# Tuning a minibinder against a Clostridium sigma factor

The starting design is a 75-residue helical minibinder set against a sigma-70 family RNA polymerase sigma factor from Clostridium.

Target sequence, possibly a single domain: MQSSSFEKALEVELENFYNIDKYPSEYTAFNVLGMEIQIMDEKLSEILKVLPDKKRNIILLSYFMDMSDLEIGKLMNLVRSTIYRHKTSILKEIKKLYKEEAEYEEE

Starting design: DEERFRAFFAGDGDESASELYAQAKEYARRFVRYHRERGFSDSEIRRRAEREFRRKTTDPRVLFALSQALAVELL

Backbone model:
């Protein structure tokens, strides 16, 4: 039962990736510890490109792969509380930078 | 407003990913604002969004755009 539900979710994600190939250059892909994470938001992608790898990986794993701080800590060999503290600091930085770019678009 | 998003959720397939994402951003912004005003935590908002978006559409392009826009809005 569990593997059946997981396989169905995986099939949908694979089909979505295949269809995304019909629209090249509309996504930015980041390699995060061997995983490819695609980002549609152009402004966020530009911010992520200039972040140190550790900060970028934590945000991508947390918000775009929906991983818990514990799971991220296991992947990065860090304790959960360390991930939480880093995540909180990185979020403030990214949100500030992203807000500034969005204001330019409204003009 | 409701009419504006009706075509988006229907997923007719004529829009580029860029156009889909622009609409997904606007919807996610309204969705998060609505729930934050009601005192929901961001964790609760994400869980509720996952149920509500899947109820409104089955189009994987629209769901992906919504998932992306929601993540950005909750940063």
């Amino acid at each position: 039962m569990q593997s059946s539900s997981f396989e169905k979710a995986l099939e949908v994600e694979l089909e979505n990736f295949y269809n995304i190939d019909k629209y090249p250059s509309e996504y930015t892909a980041f390699n995060v510890l061997g995983m490819e994470i695609q980002i549609m938001d152009e402004k966020l992608s530009e911010i992520l490109k200039v972040l140190p790898d550790k900060k970028r990986n934590i945000i991508l794993l947390s918000y775009f792969m929906d991983m818990s701080d514990l799971e991220i800590g296991k992947l990065m060999n860090l304790v959960r509380s360390t991930i939480y503290r880093h995540k909180t600091s990185i979020l403030k930085e990214i949100k500030k930078l992203y807000k500034e770019e969005a204001e330019y678009e409204e003009e | 407003d409701e009419e504006r998003f009706r075509a988006f959720f229907a997923g007719d397939g004529d829009e580029s990913a860029s156009e889909l994402y622009a609409q997904a951003k606007e919807y996610a912004r309204r969705f998060v604002r609505y729930h934050r005003e009601r005192g929901f935590s961001d964790s609760e908002i994400r869980r509720r969004a996952e149920r509500e978006f899947r109820r409104k559409t089955t189009d994987p392009r629209v769901l992906f755009a919504l998932s992306q826009a929601l993540a950005v809005e909750l940063l």

Structures and binding outcomes here all come from computer predictions, with nothing measured.

The binder's fourth helix supplies much of the interface. Its Phe64 and Ala65 rest on target Met40, while its Gln68 hydrogen-bonds to the backbone of target Gln38 and Met40. Just past that helix, Leu75 nestles against target Leu44, Tyr63 and Leu91. From the binder's second helix, Tyr21 leans on target Met40 and hydrogen-bonds to target Asp41.

Each step mutates the parent sequence, the best design so far. All mutations are in the binder.

## 1. Alanine 71 to leucine, glutamate 73 to lysine

Does this variant hold the target more tightly?

Prediction: Seemingly not; its grip loosens sharply.

Binder Ala71 sits against target Phe64, while Glu73 has no lasting partner. The variant finds no reliable pose. Leucine may be too bulky for alanine's spot, though the charge reversal could also matter.

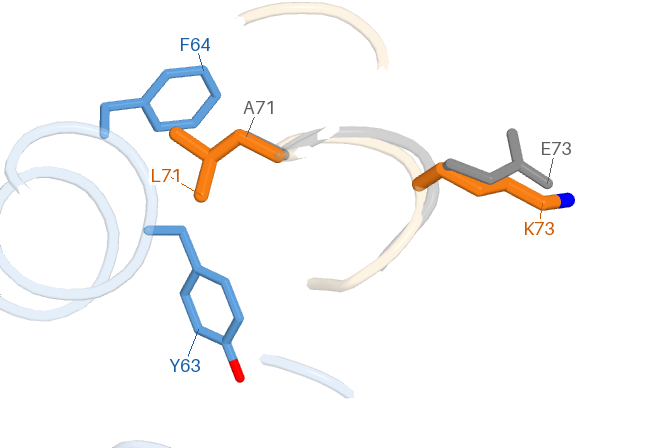
Ala71Leu and Glu73Lys on the parent's pose near target Tyr63 and Phe64, with old side chains gray, new ones orange and target residues blue. These views use one predicted model apiece and draw its polar contacts as dashes; the text counts only contacts that most of the models share.

## 2. Aspartate 1 to serine, arginine 61 to aspartate

If this variant were made, would it lose grip?

Prediction: Yes, its grip would loosen greatly.

Binder Arg61 lies against target Tyr23, whereas Asp1 makes no steady contact. With both mutated, no convincing pose emerges. Trading a long, positive arginine for a short acid is the likelier cause, since arginine pairs well with aromatic rings.

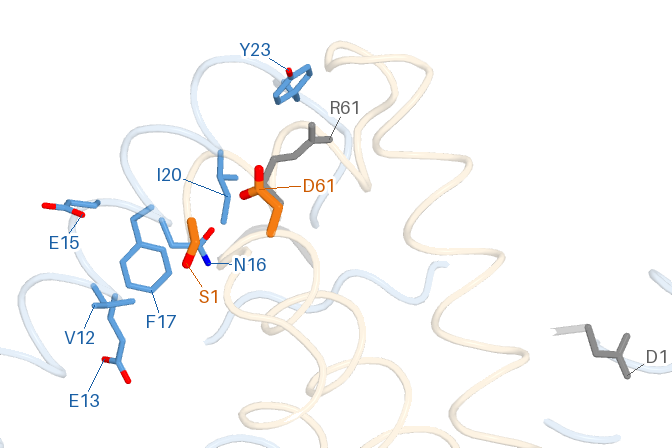
Arg61Asp and Asp1Ser on the parent's pose, with target Glu13, Phe17 and Tyr23.

## 3. Serine 18 to glutamine, glutamate 50 to glutamine

Do these mutations impair binding?

Prediction: No, they improve it.

Binder Ser18 only grazes target Glu26, but the longer glutamine hydrogen-bonds to its backbone. Binder Glu50 puts a negative charge near target Asp66, and neutral Gln50 brushes that residue without the repulsion. Either change could explain the gain, and both enter the parent sequence.

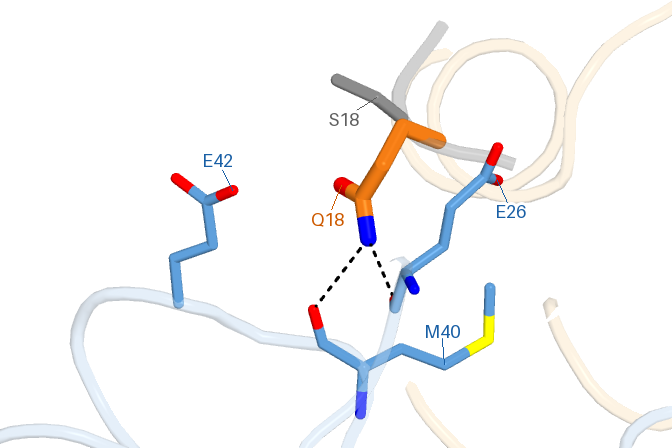
Ser18Gln beside target Glu26, Met40 and Glu42.

## 4. Arginine 30 to glutamate, leucine 75 to isoleucine

Does this pair give a tighter hold?

Prediction: Seemingly yes.

Binder Ile75 keeps leucine's contacts with target Leu44, Tyr63 and Leu91 and adds Ile94. Next door, binder Leu74 settles onto target Tyr63. Position 30 has no steady contact either way, so a better hydrophobic fit at the tail is the plausible explanation. Both mutations carry forward.

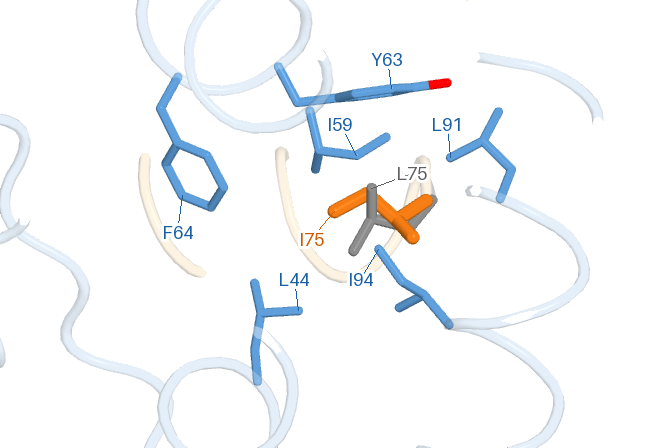
Leu75Ile among target Leu44, Tyr63, Leu91 and Ile94.

## 5. Alanine 28 to valine, glutamate 52 to alanine

Would a binder with these mutations lose grip?

Prediction: No, its grip stays about the same.

Neither position engages the target steadily, before or after, which fits the neutral result. The parent sequence stays as it is.

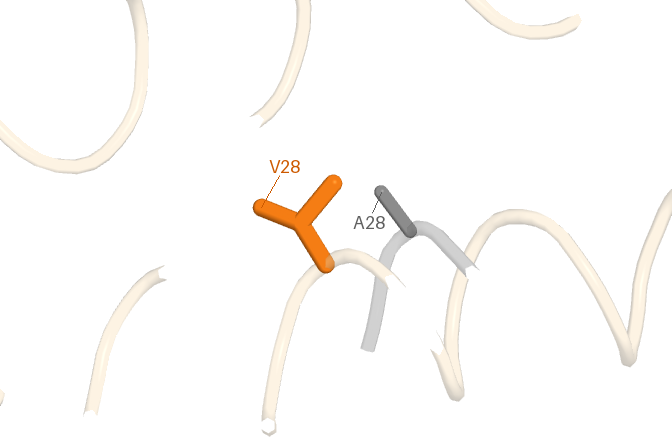
Ala28Val, with no target residue close enough to draw.

## 6. Leucine 74 to arginine, isoleucine 75 to methionine

Does changing these neighbors impair binding?

Prediction: Yes, severely.

Binder Arg74 gives up leucine's contact with target Tyr63. The pose shifts, and Met75 leaves the hydrophobic patch to skim target Ile20 and Asp21. Binder Ala17, Gln68 and Ala71 lose packing too. A charged residue beside a flexible one may anchor the tail poorly.

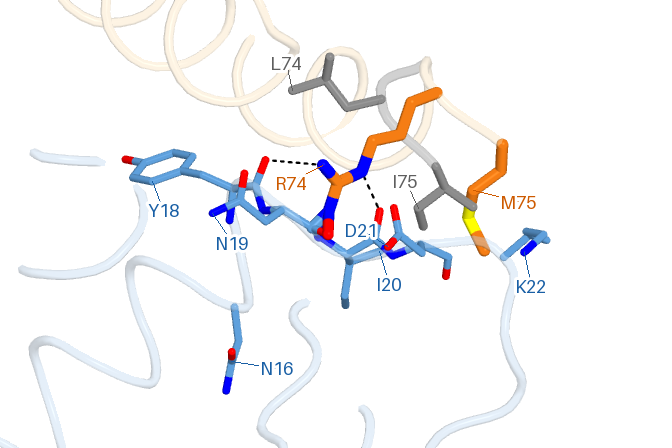
Ile75Met and Leu74Arg near target Ile20 and Asp21, with the parent laid onto the new pose.

## 7. Tyrosine 21 to phenylalanine, leucine 74 to serine

Does this variant hold on more firmly?

Prediction: Seemingly not; its hold is far weaker.

Phenylalanine lacks the hydroxyl that binder Tyr21 offers target Asp41, and serine is a small, polar substitute for the leucine on target Tyr63. No dependable pose remains, and either loss could be responsible.

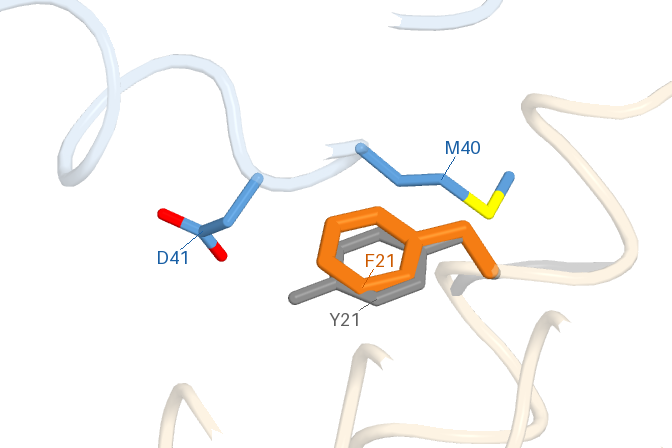
Tyr21Phe on the parent's pose, beside target Met40 and Asp41.

## 8. Glutamine 50 to valine, leucine 74 to isoleucine

If made, would this variant lose grip?

Prediction: Yes, its grip would loosen.

Binder Val50 drops glutamine's light touch on target Asp66. Ile74 still meets target Tyr63, but binder Ala17 comes away from target Glu26. These modest changes do not clearly identify which mutation hurts.

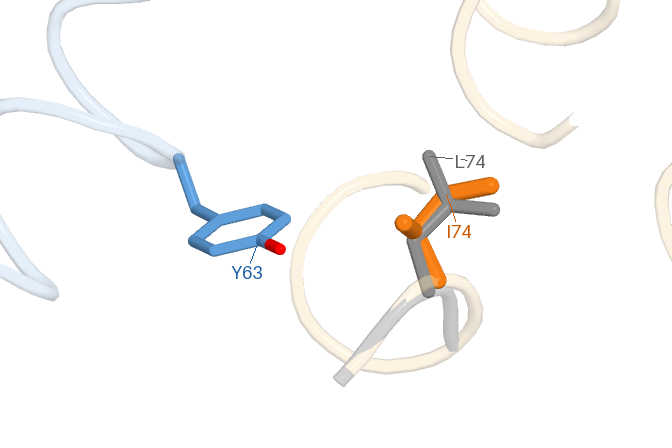
Leu74Ile against target Tyr63, with the parent laid onto the new pose.

## 9. Glutamine 50 to isoleucine, alanine 65 to isoleucine

Do these isoleucines impair binding?

Prediction: Yes, binding is impaired.

Binder Ile65 presses on target Met40, which alanine only brushes in the parent sequence. Binder Lys25 gains a salt bridge to target Asp41, and binder Phe64 meets target Tyr27. However, position 50 loses target Asp66, and binder Gln68 slips off target Ile39. Those losses may outweigh the added contacts.

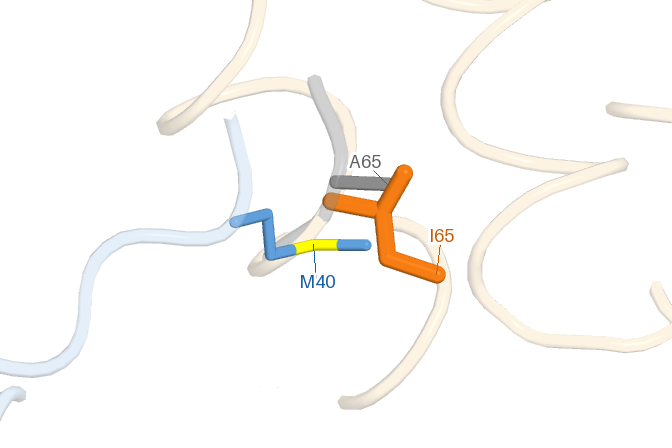
Ala65Ile beside target Met40, with the parent laid onto the new pose.

## 10. Aspartate 1 to serine, lysine 25 to arginine, alanine 28 to valine

Does this trio hold the target more tightly?

Prediction: Seemingly yes.

Where binder Lys25 hardly reaches target Asp41, arginine forms a salt bridge with it and hydrogen-bonds to target Tyr98. Binder Gln18 also picks up backbone hydrogen bonds to target Glu26, as seen in step 3, and Met40.

Positions 1 and 28 make no steady contact, so arginine probably drives the gain: its broad, charged tip can serve two partners at once. All three mutations join the parent sequence.

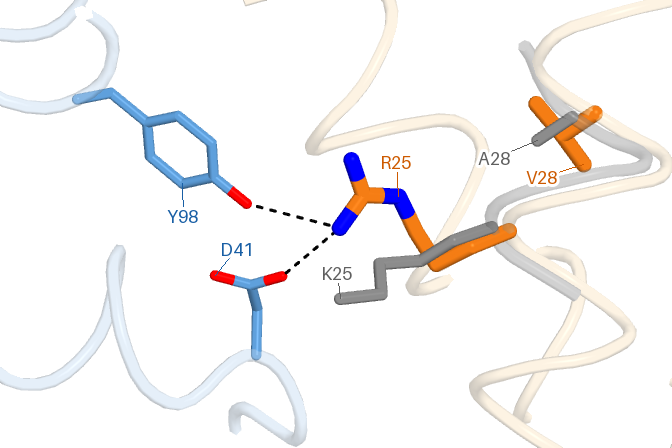
Lys25Arg and Ala28Val, with target Asp41 and Tyr98.

## 11. Phenylalanine 64 to isoleucine, isoleucine 75 to leucine

Would these swaps cost the binder grip?

Prediction: Yes, a great deal.

Binder Phe64 rests on target Met40, but isoleucine only grazes Met40 and Asn16. The pose shifts, with binder Leu75 meeting target Ile94 and Tyr98 but missing Tyr63 and Leu91. Binder Gln18 loses its backbone bonds, and binder Arg46 its salt bridge to target Asp66. The aromatic ring may help seat the helix, though it is not tested alone.

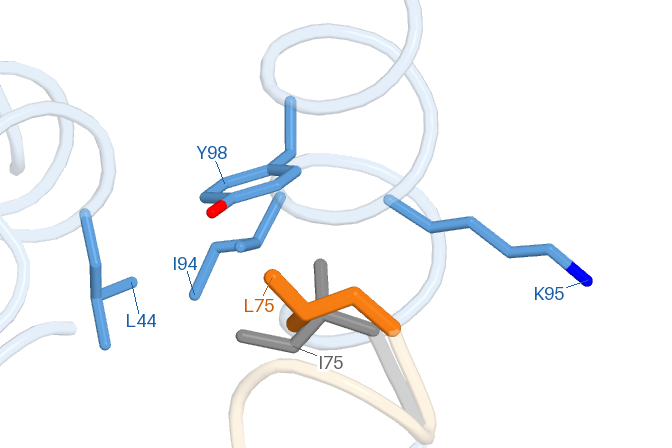
Ile75Leu near target Leu44, Ile94 and Tyr98, with the parent laid onto the new pose.

## 12. Arginine 25 to lysine, isoleucine 75 to leucine

Does restoring these starting residues impair binding?

Prediction: Yes, binding weakens.

Binder Lys25 keeps the charge but loses the salt bridge to target Asp41 and the bond to Tyr98. In a shifted pose, binder Leu75 trades target Ile94 for Leu44, and binder Leu74 leaves target Tyr63. This echoes steps 4 and 10 in reverse, suggesting that shape matters even between similar side chains.

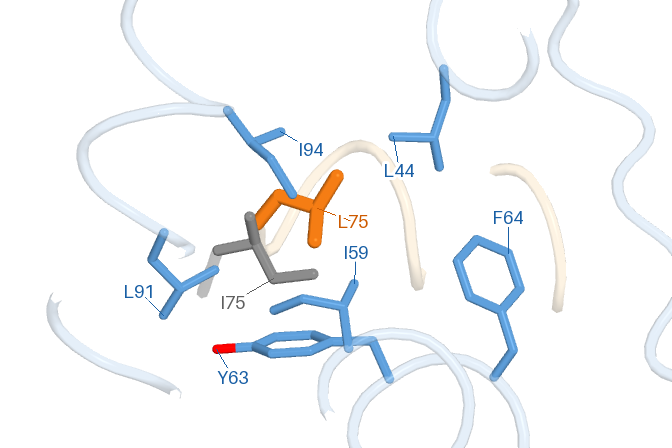
Ile75Leu among target Leu44, Tyr63, Leu91 and Ile94.

## 13. Valine 72 to threonine, leucine 74 to alanine

Is this variant's hold any tighter?

Prediction: Seemingly not; it loosens drastically.

Binder Val72 lies against target Asp41 and Tyr98, and Leu74 against target Tyr63. Threonine swaps a methyl for a hydroxyl, while alanine removes most of leucine's side chain. Lost nonpolar surface may be why the variant cannot be placed reliably.

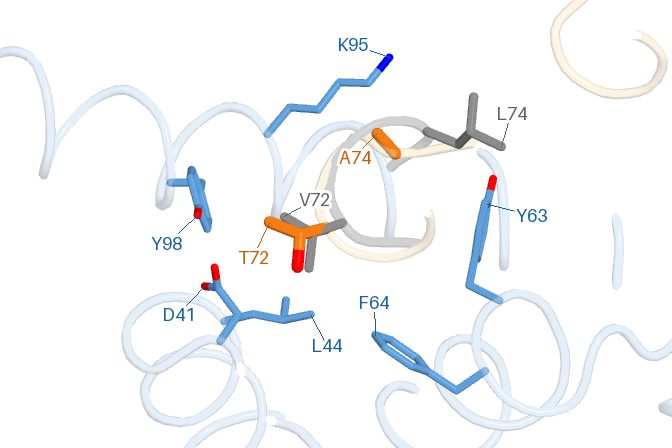
Val72Thr and Leu74Ala on the parent's pose, near target Asp41, Tyr63 and Tyr98.

## 14. Alanine 71 to glutamate, valine 72 to phenylalanine

If this binder were made, would its grip slacken?

Prediction: Yes, by a wide margin.

Binder Ala71 fits against target Tyr63 and Phe64, where glutamate would bring bulk and charge. Phenylalanine could crowd valine's place by target Asp41 and Tyr98. As in step 1, a variant with a larger residue 71 has no clear pose, though again a second mutation clouds the cause.

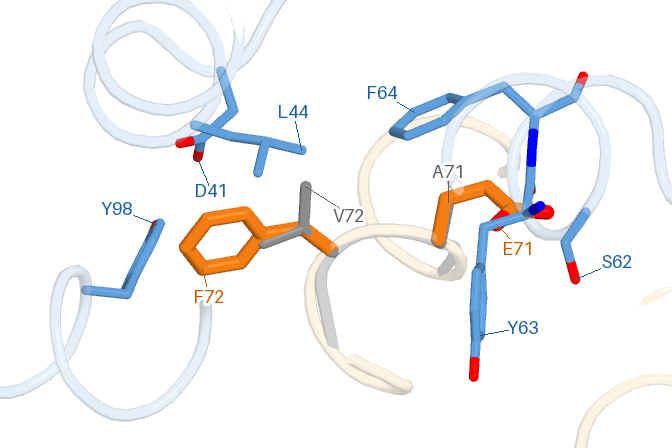
Val72Phe and Ala71Glu on the parent's pose, near target Asp41, Tyr63, Phe64 and Tyr98.

## 15. Serine 16 to aspartate, tyrosine 21 to histidine, glutamine 68 to histidine

Does this combination impair binding?

Prediction: Yes, heavily.

No trustworthy pose appears. Histidines may be unable to reproduce the bonds from binder Tyr21 to target Asp41 and from binder Gln68 to the backbone of target Gln38 and Met40. Aspartate also adds negative charge where binder Ser16 skims target Glu26. Any of these could contribute.

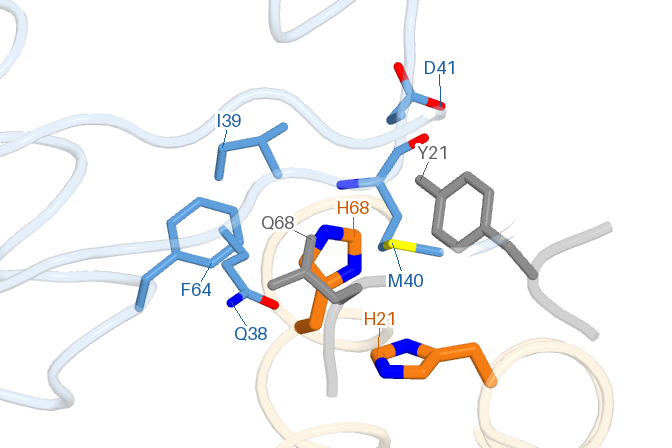
Gln68His and Tyr21His, with target Gln38, Ile39, Met40, Asp41 and Phe64.

## 16. Serine 16 to valine, tyrosine 21 to phenylalanine

Does this variant cling more tightly?

Prediction: Seemingly not; its grip is much looser.

Binder Phe21 still lies on target Met40 and Asp41, but without the hydrogen bond. The pose moves: binder Val16 and Arg61 meet target Phe17, and binder Gln18 loses its backbone bonds. Together with steps 7 and 15, this points to the tyrosine's hydroxyl, although valine may also draw the binder out of place.

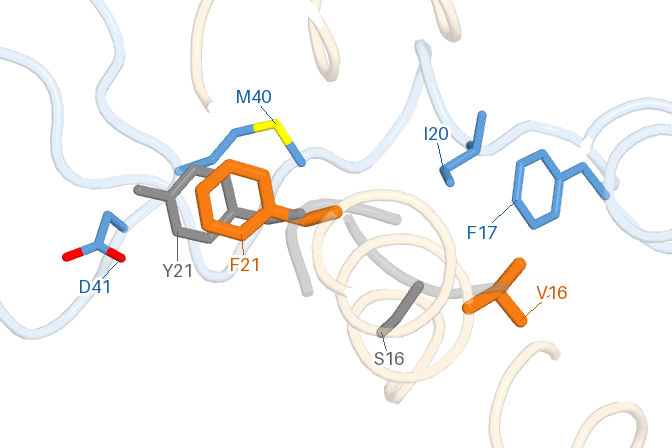
Tyr21Phe and Ser16Val near target Phe17, Met40 and Asp41, with the parent laid onto the new pose.

## What this target wants

The best design comes from step 10. It has a confidently modelled interface and is predicted to bind far better than the start, carrying Ser1, Gln18, Arg25, Val28, Glu30, Gln50 and Ile75 as its changes.

Final design: SEERFRAFFAGDGDESAQELYAQAREYVREFVRYHRERGFSDSEIRRRAQREFRRKTTDPRVLFALSQALAVELI

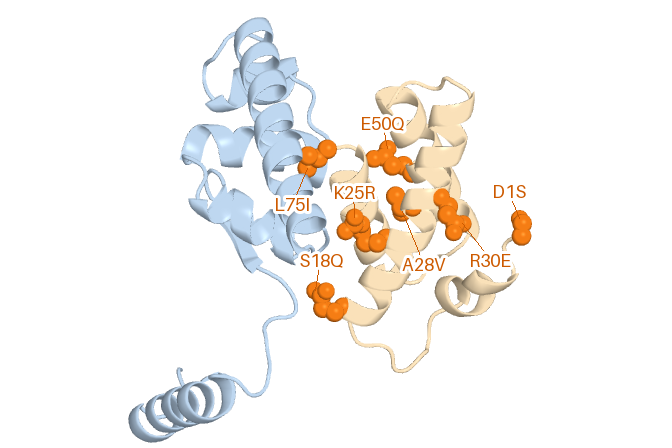
The final complex, with the target pale blue, the binder pale orange and side chains that differ from the start as orange spheres.

Because the mutations come in groups, preferences at single positions are inferences. Around target Met40 and Asp41, the predictions favor packing combined with well-placed polar groups. On the binder, that means an aromatic Phe64, Tyr21 with its hydroxyl, Arg25 spanning target Asp41 and Tyr98, and glutamines at 18 and 68 to reach the target's backbone.

Against target Tyr63, Phe64, Leu91, Ile94 and Tyr98, they favor a closely fitted hydrophobic end to the binder: small Ala71, compact Val72, Leu74 and beta-branched Ile75. Near target Asp66, they favor the binder's positive Arg46 and neutral, polar Gln50.

The predictions discourage bulk at binder positions 71 and 72, small or charged residues at 74, acidic or greasy residues at 50, and an acid at 61. Even swaps as mild as tyrosine to phenylalanine or isoleucine to leucine deserve caution at this interface.